A proline in a loop between two helices marks one end of a binding site on an Asp23/Gls24 family envelope stress response protein from Kribbella. Beside it, the helices present leucines, alanines and other nonpolar residues, with a few polar and charged side chains along the edges. The binder is a helical miniprotein of 86 residues.

Target sequence: MLPPRPPGPLDSSPPDRTVDLPAGALADLAVAIWRLDTKLPDGAPGRRQAHAVRDALTDAGVETQAYDGVDFDPGLAIRVIAFQPTAGLQQERILETVRPAVSVRGAILTLAEVIVGVPVEKESA

Starting binder: SGIEELIKLFPSKEDFIAYLEENAKKYSIKTIKEFLGLTEDVMEKARKFERESGSEAASRLVAKYMPHLKQIRLMAKLILEIAENQ

Predicted starting complex, target first:
Amino acid sequence: MLPPRPPGPLDSSPPDRTVDLPAGALADLAVAIWRLDTKLPDGAPGRRQAHAVRDALTDAGVETQAYDGVDFDPGLAIRVIAFQPTAGLQQERILETVRPAVSVRGAILTLAEVIVGVPVEKESA
Amino acid sequence: SGIEELIKLFPSKEDFIAYLEENAKKYSIKTIKEFLGLTEDVMEKARKFERESGSEAASRLVAKYMPHLKQIRLMAKLILEIAENQ
């Protein structure tokens, strides 16, 4: 087990929004908020409050990024968890974001997890 | 109480009750339960984040949105209660 980050004078509750916070717990919180915001139907009860929750996260510099419908690009902050043969594609495309990328003030905390559609009817037939 | 704070978001208590009843008819019980579950998951993750962080920065972040989550949860519980009694 790696030792926990030792507390120092500068690490005791710094308000500067650094990445030295518990990255896993922060990422899990950001993902949960993204799911709440994404799964609510338009006009559902609590939409204003859900927006306020997302805004508080953004104000703290914590952002989530989804990639649904984006063409695959190795420069994206993603981890491909599955490839799925998909009719009608001319190039690899992200079909679904299972988990968004989480960043803190531009620094990637965790990669998105995505399902990538791949073109069918190649010479493998 | 939390209900009294929710009522203040509406022009009247009557408008608040009408809003709850409209949403109890509009959404299925399954949908309302999913919304409640997502809200409670955020609250659980927020408690875990704050506990593991132990920092004032984490506490300030959680304090900014926890009241909104409590409002969502209470509203969803009231809507669910109405939907389940129909």

All structures and binding effects here come from computation, and only experiments could confirm them. Each mutant is built from and compared with the reference, the best design up to that point.

## K45A

The binder's K45, in helix 3, lies against target D28, L29 and A32. What change in affinity is expected from K45A?

A large decrease is predicted. Alanine reaches only L29, and binder Y27 loses touch with target P45. In this setting, the lysine probably supplies both nonpolar cover and a positive charge near D28.

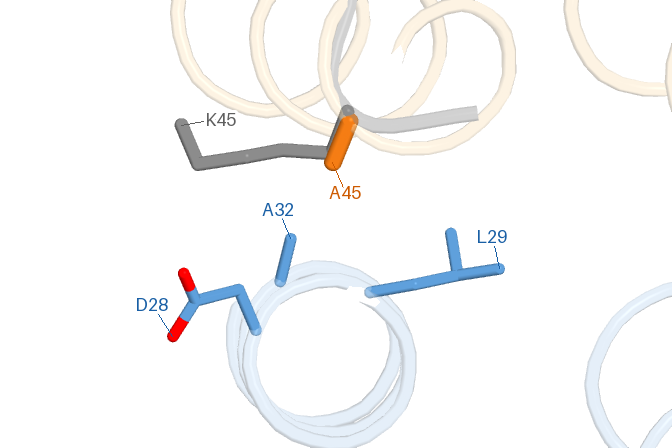
K45A beside target D28, L29 and A32, with the old side chain gray, the new one orange and target residues blue. These views use one predicted model apiece and draw its polar contacts as dashes; a bond that most other predictions lack is treated as absent in the text.

## L38I

Binder L38, also in helix 3, rests on target L36 and K39. Were the binder to carry L38I, how would it fare?

Likely worse than the reference. Isoleucine keeps both partners, but binder Y27 lets go of target A44 and P45, while helix 4 gains contacts with target G46 and Q49. Branching close to the backbone may suit this helical position less well, though the contacts give no clear cause.

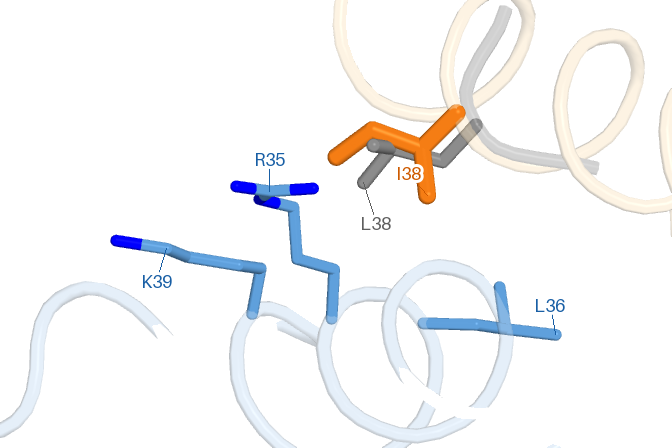
L38I with target R35, L36 and K39.

## K26N, F35W and E52Y

Binder K26 has no steady partner, F35 sits on target L36, L40 and P45, and E52 touches target P22. Going by predicted affinity, is a mutant with K26N, F35W and E52Y worth synthesizing?

No, it is predicted to bind far worse. No reliable bound arrangement emerges, so there are no new contacts to read, and the loss cannot be assigned to any one substitution.

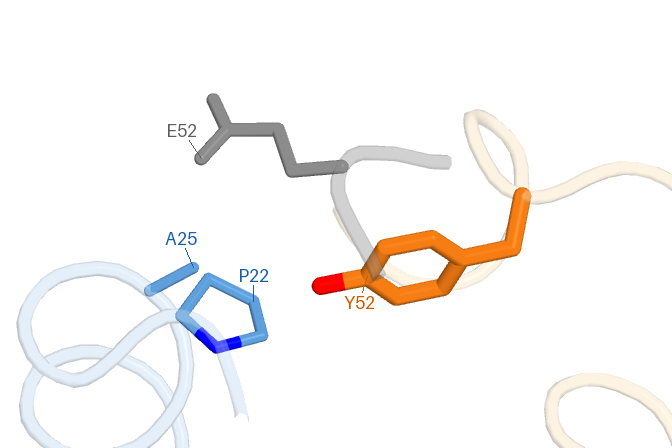
E52Y near target P22 and A25, with the mutant laid onto the earlier design's pose.

## F49I, S55I and H68Y

Binder F49 covers target L21, P22, A25, L26 and L29. The binder's S55 grazes target L21, and its H68 meets target Q49 and A52. Are F49I, S55I and H68Y expected to make a better, worse or equivalent binder?

A much worse one, by prediction, and again its placement on the target is uncertain. Losing the broad phenylalanine ring is a plausible cause, but the other two substitutions could also be responsible.

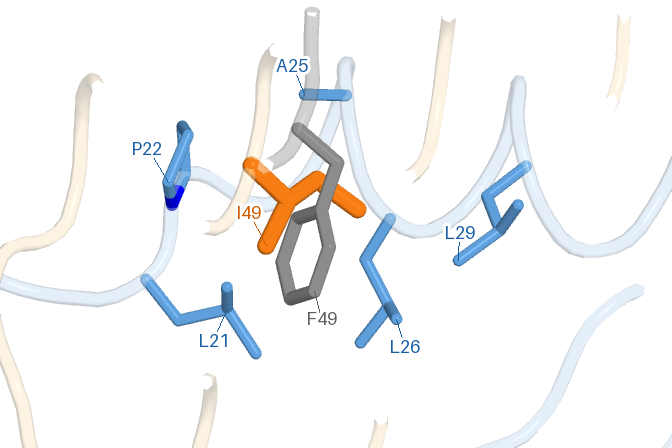
F49I with target L21, P22, A25, L26 and L29.

## L38M, E52N and R60N

Binder L38 touches target L36 and K39, E52 touches target P22, and R60 has no lasting contact. Could you say whether L38M, E52N and R60N together favor binding in the model?

They are predicted to be strongly unfavorable. M38 keeps K39 but loses L36, N52 only brushes target A25, and N60 stays unengaged. Binder Y27 also leaves target A44 and P45. Poorer cover of L36 may contribute, although it is not tested alone.

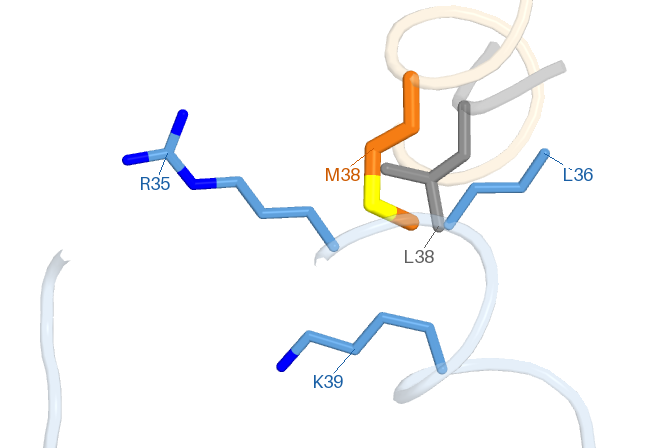
L38M with target R35, L36 and K39.

## K45R

Binder K45 still spans target D28, L29 and A32. True or false: the K45R mutant is predicted to bind less tightly than the reference?

True, in the model. Arginine forms a salt bridge with D28 and keeps L29, but gives up A32, as alanine did. With the surrounding residues as they are, lysine's fit may count for more than an exposed charge pair that competes with water.

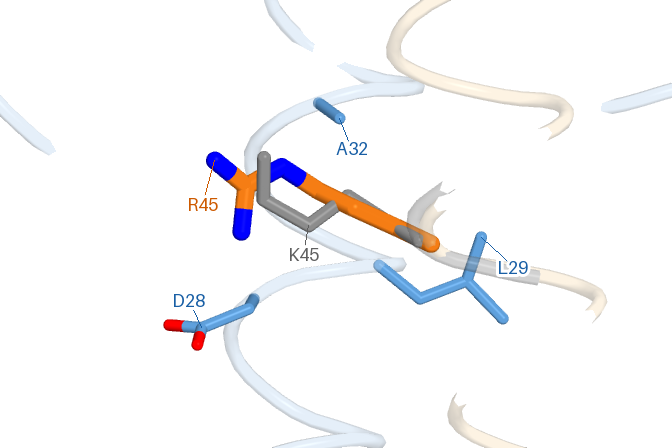
K45R with target D28, L29 and A32.

## F35W, K45A and K48R

Along helix 3, binder F35 lies on target L36, L40 and P45, K45 on target D28, L29 and A32, and K48 only skims D28. How is affinity expected to change with F35W, K45A and K48R?

It is predicted to increase, and this mutant becomes the reference. W35 leaves L36 and spreads over target L40, P41, A44 and P45, while binder Y27 withdraws from the last two. A45 touches only L29, and R48 makes a salt bridge with D28. Binder Q71 gains a hydrogen bond to target Q49.

Both F35W and K45A have appeared in much poorer mutants, so context matters. The larger ring may suit the loop, and R48 may take over from K45 beside D28, but neither can be credited separately.

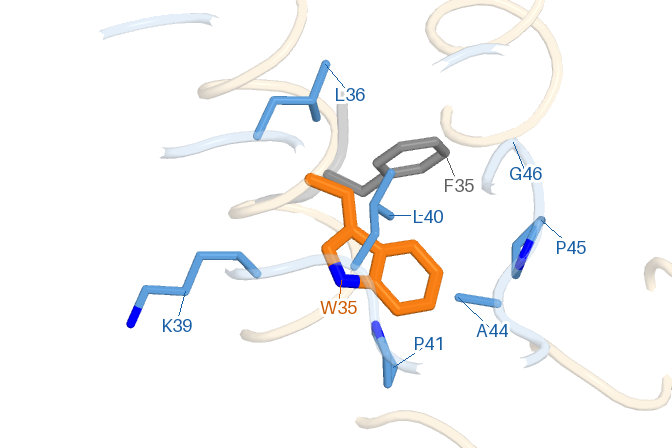
F35W with target L36, K39, L40, P41, A44, P45 and G46.

## H68D

Binder H68, in helix 4, contacts target Q49 and A52. How would a binder carrying H68D compare?

Likely on par with the reference, which is kept. Aspartate holds Q49 and loses A52, suggesting that this position needs neither the ring nor that contact.

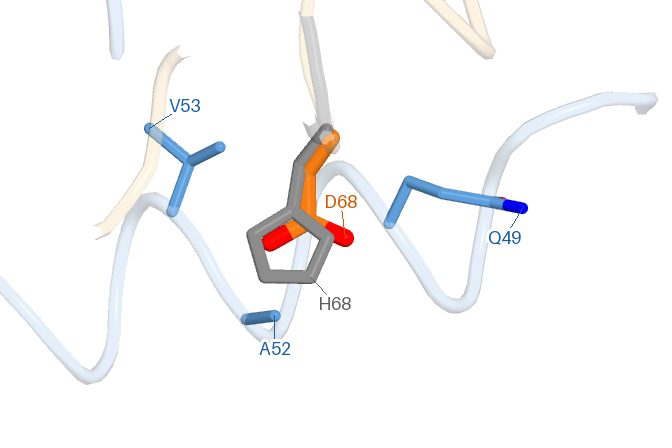
H68D with target Q49, A52 and V53.

## N23V

Binder N23, in helix 2, leans on target P45. If higher predicted affinity is the goal, is N23V worth making?

No, it is expected to bind more weakly. Valine still touches P45, while binder L38 loses target R35 and binder K64 gains target A56. These shifts explain little, but a more hydrophobic neighbor for the proline is evidently no guarantee of improvement.

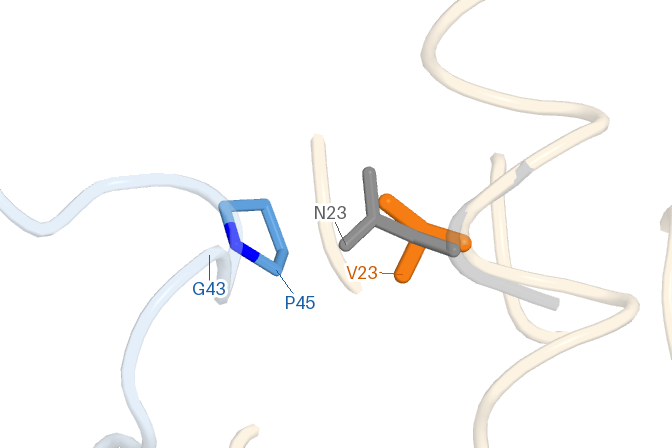
N23V with target G43 and P45.

## E34H

Binder E34, in helix 3, makes only a glancing contact with target K39. Is the E34H mutant better, worse or equivalent?

Equivalent, as modelled, so E34 stays. Histidine touches K39 just as lightly. The glutamate's negative charge apparently earns little from the nearby lysine.

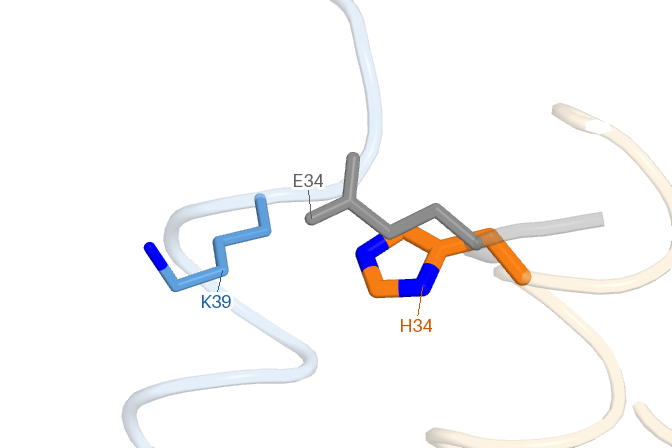
E34H beside target K39.

## Y27L, F49M and H68L

Binder Y27 now touches target P41, F49 covers target P22, A25, L26 and L29, and H68 meets target Q49 and A52. Would you call Y27L, F49M and H68L a favorable set?

The prediction is strongly unfavorable. L27 keeps P41, M49 loses P22, and L68 trades A52 for target V53. Binder W35 also loses P41. This is the second large setback involving F49, which suggests its ring matters, though both mutants carry other substitutions.

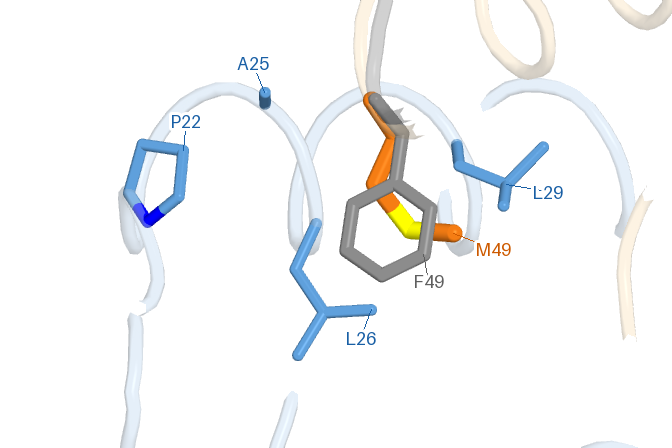
F49M with target P22, A25, L26 and L29.

## M75L

Binder M75, in helix 4, rests against target P45. True or false: M75L weakens predicted binding?

False; binding is predicted to tighten, and M75L joins the reference. Leucine only grazes target G46 and Q49, but binder W35 gains a hydrogen bond to the backbone of target K39. The benefit may be indirect, with the shorter side chain letting its neighbors settle against the loop.

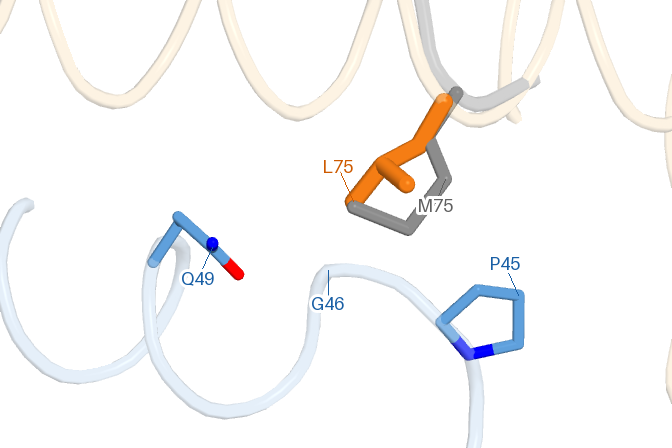
M75L with target P45, G46 and Q49.

## Y65M

Binder Y65, in helix 4, lies on target L29, V53 and A56, bridging the two target helices. What is Y65M expected to do to affinity?

Computed affinity rises, and the substitution is carried forward. Methionine keeps those partners and adds target I33 and L57, and binder L61 also reaches L57. Contacts with target L21 and P22 thin out. This nonpolar groove probably suits an aliphatic side chain better than a bulky ring tipped with a hydroxyl.

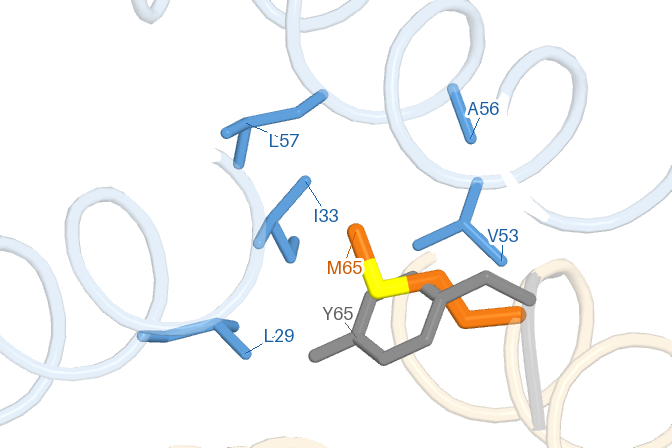
Y65M with target L29, I33, V53, A56 and L57.

## Y19P

Binder Y19, in helix 2, is another neighbor of target P45. How would the binder fare with Y19P?

Probably about as well as the reference, which stands. Proline hardly reaches P45, and binder W35 loses both that contact and its hydrogen bond to target K39. Binder L20 and L75 now touch P45, which may compensate.

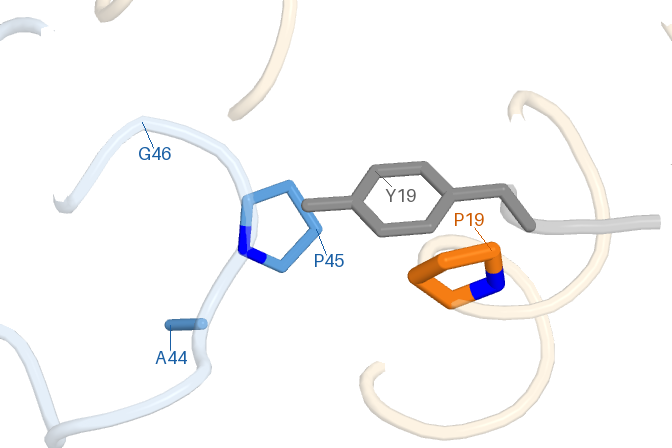
Y19P with target A44, P45 and G46.

## Y19R

With binder Y19 still on target P45, would the computed affinity make Y19R worth synthesizing?

Probably not; predicted binding looks unchanged, and tyrosine stays. Arginine finds no steady partner, W35 loses the same two interactions, and L75 again meets P45. Both the tyrosine and the W35 hydrogen bond appear replaceable.

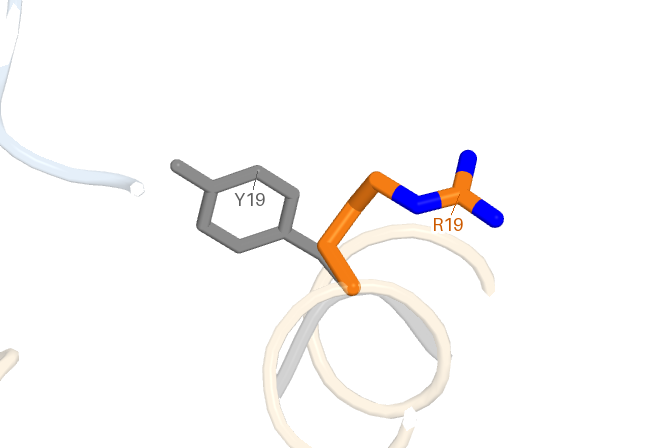
Y19R with the old binder laid onto the new pose and no target residue close enough to be drawn.

## A45Q

Binder A45 touches only target L29. Is A45Q predicted to give a better, worse or equivalent binder?

An equivalent one is expected, so alanine is retained. Glutamine recovers target D28 and A32, the original lysine's other partners. With R48 now attending to D28, a long side chain here may have little left to offer.

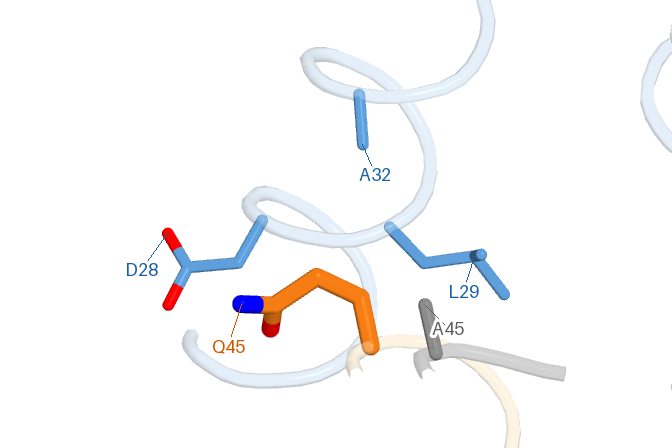
A45Q with target D28, L29 and A32.

## M65I

Binder M65 reaches target L29, I33, V53, A56 and L57. Might M65I be a favorable change?

It is predicted to be neutral, and methionine remains. Isoleucine touches only L29 and V53. Methionine's advantage over tyrosine may therefore owe more to its aliphatic character than to its longer reach.

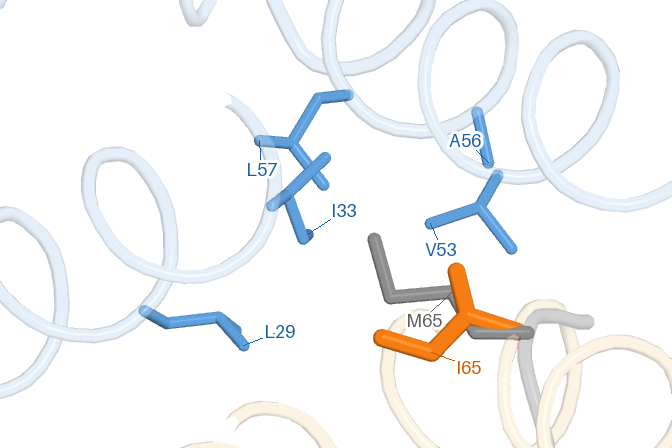
M65I with target L29, I33, V53, A56 and L57.

## E52A

Binder E52, in helix 3, just skims target P22 and A25. True or false: the E52A mutant is expected to bind less tightly?

False; modelled binding is roughly equal, and the reference is unchanged. Alanine lightly touches target D20, P22 and A25. Binder R48 loses A25 and its salt bridge with target D28, so that charge pair does not seem essential.

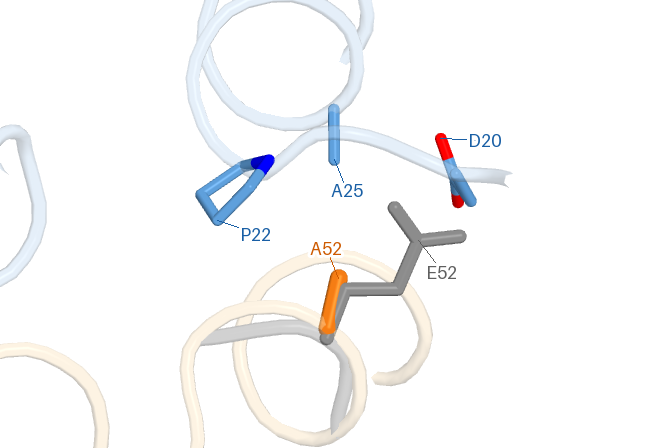
E52A near target D20, P22 and A25, with the old binder laid onto the new pose.

## H68Q

Binder H68 now contacts target Q49, A52 and V53. What affinity change is expected from H68Q?

None to speak of, and histidine is kept. Glutamine preserves all three contacts. Like aspartate earlier, it suggests that this position accepts a range of polar side chains.

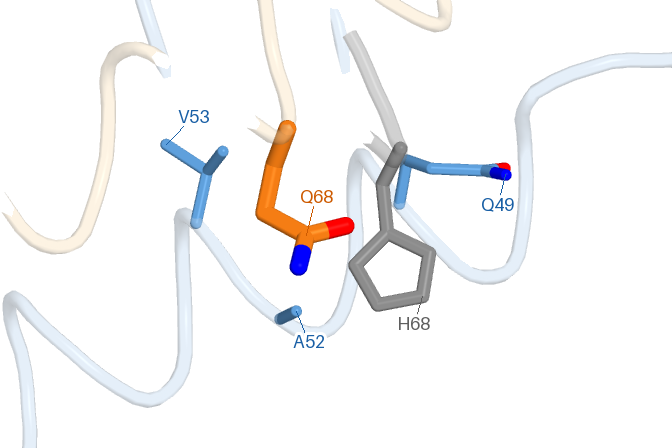
H68Q with target Q49, A52 and V53.

## The resulting design

The best design carries F35W, K45A, K48R, Y65M and M75L. It is predicted to bind far better than the starting binder, and its interface is modelled with confidence.

Final binder: SGIEELIKLFPSKEDFIAYLEENAKKYSIKTIKEWLGLTEDVMEAARRFERESGSEAASRLVAKMMPHLKQIRLLAKLILEIAENQ

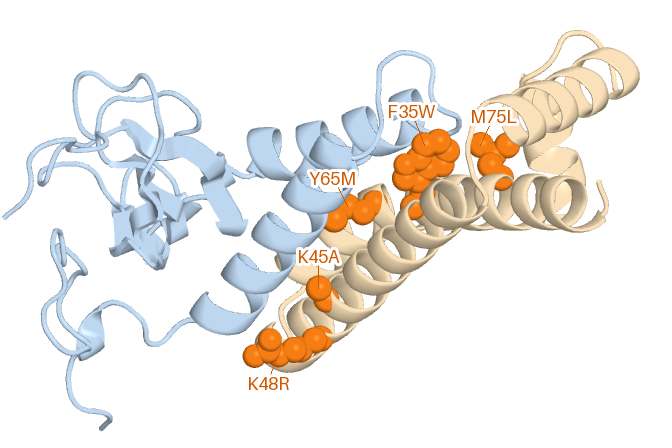
The whole final complex, with the target pale blue, the binder pale orange and the side chains that differ from the start as orange spheres.

## What this target wants

The predictions favor nonpolar cover along both target helices, from binder L38, V42, F49, L61, M65, L69 and I72. Binder position 65, facing target L29 and V53, does best with an aliphatic side chain, methionine or isoleucine. Leucine is preferred at 38, against target L36. Phenylalanine looks safest at 49, over target A25, L26 and L29, although it is never changed alone.

At the target loop around P45, the favored binder has asparagine at 23, leucine at 75 and a broad tryptophan at 35. The tryptophan's support comes only in combination with A45 and R48, which places a positive charge by target D28. Binder positions 19, 34, 52 and 68 tolerate the single substitutions tried, without gain.

The predictions argue against the branched residues isoleucine at binder position 38 and valine at 23, against tyrosine at 65, and against swapping K45 for alanine or arginine on its own. They also discourage chasing contacts for their own sake, since an added salt bridge or a wider reach does not reliably improve computed binding.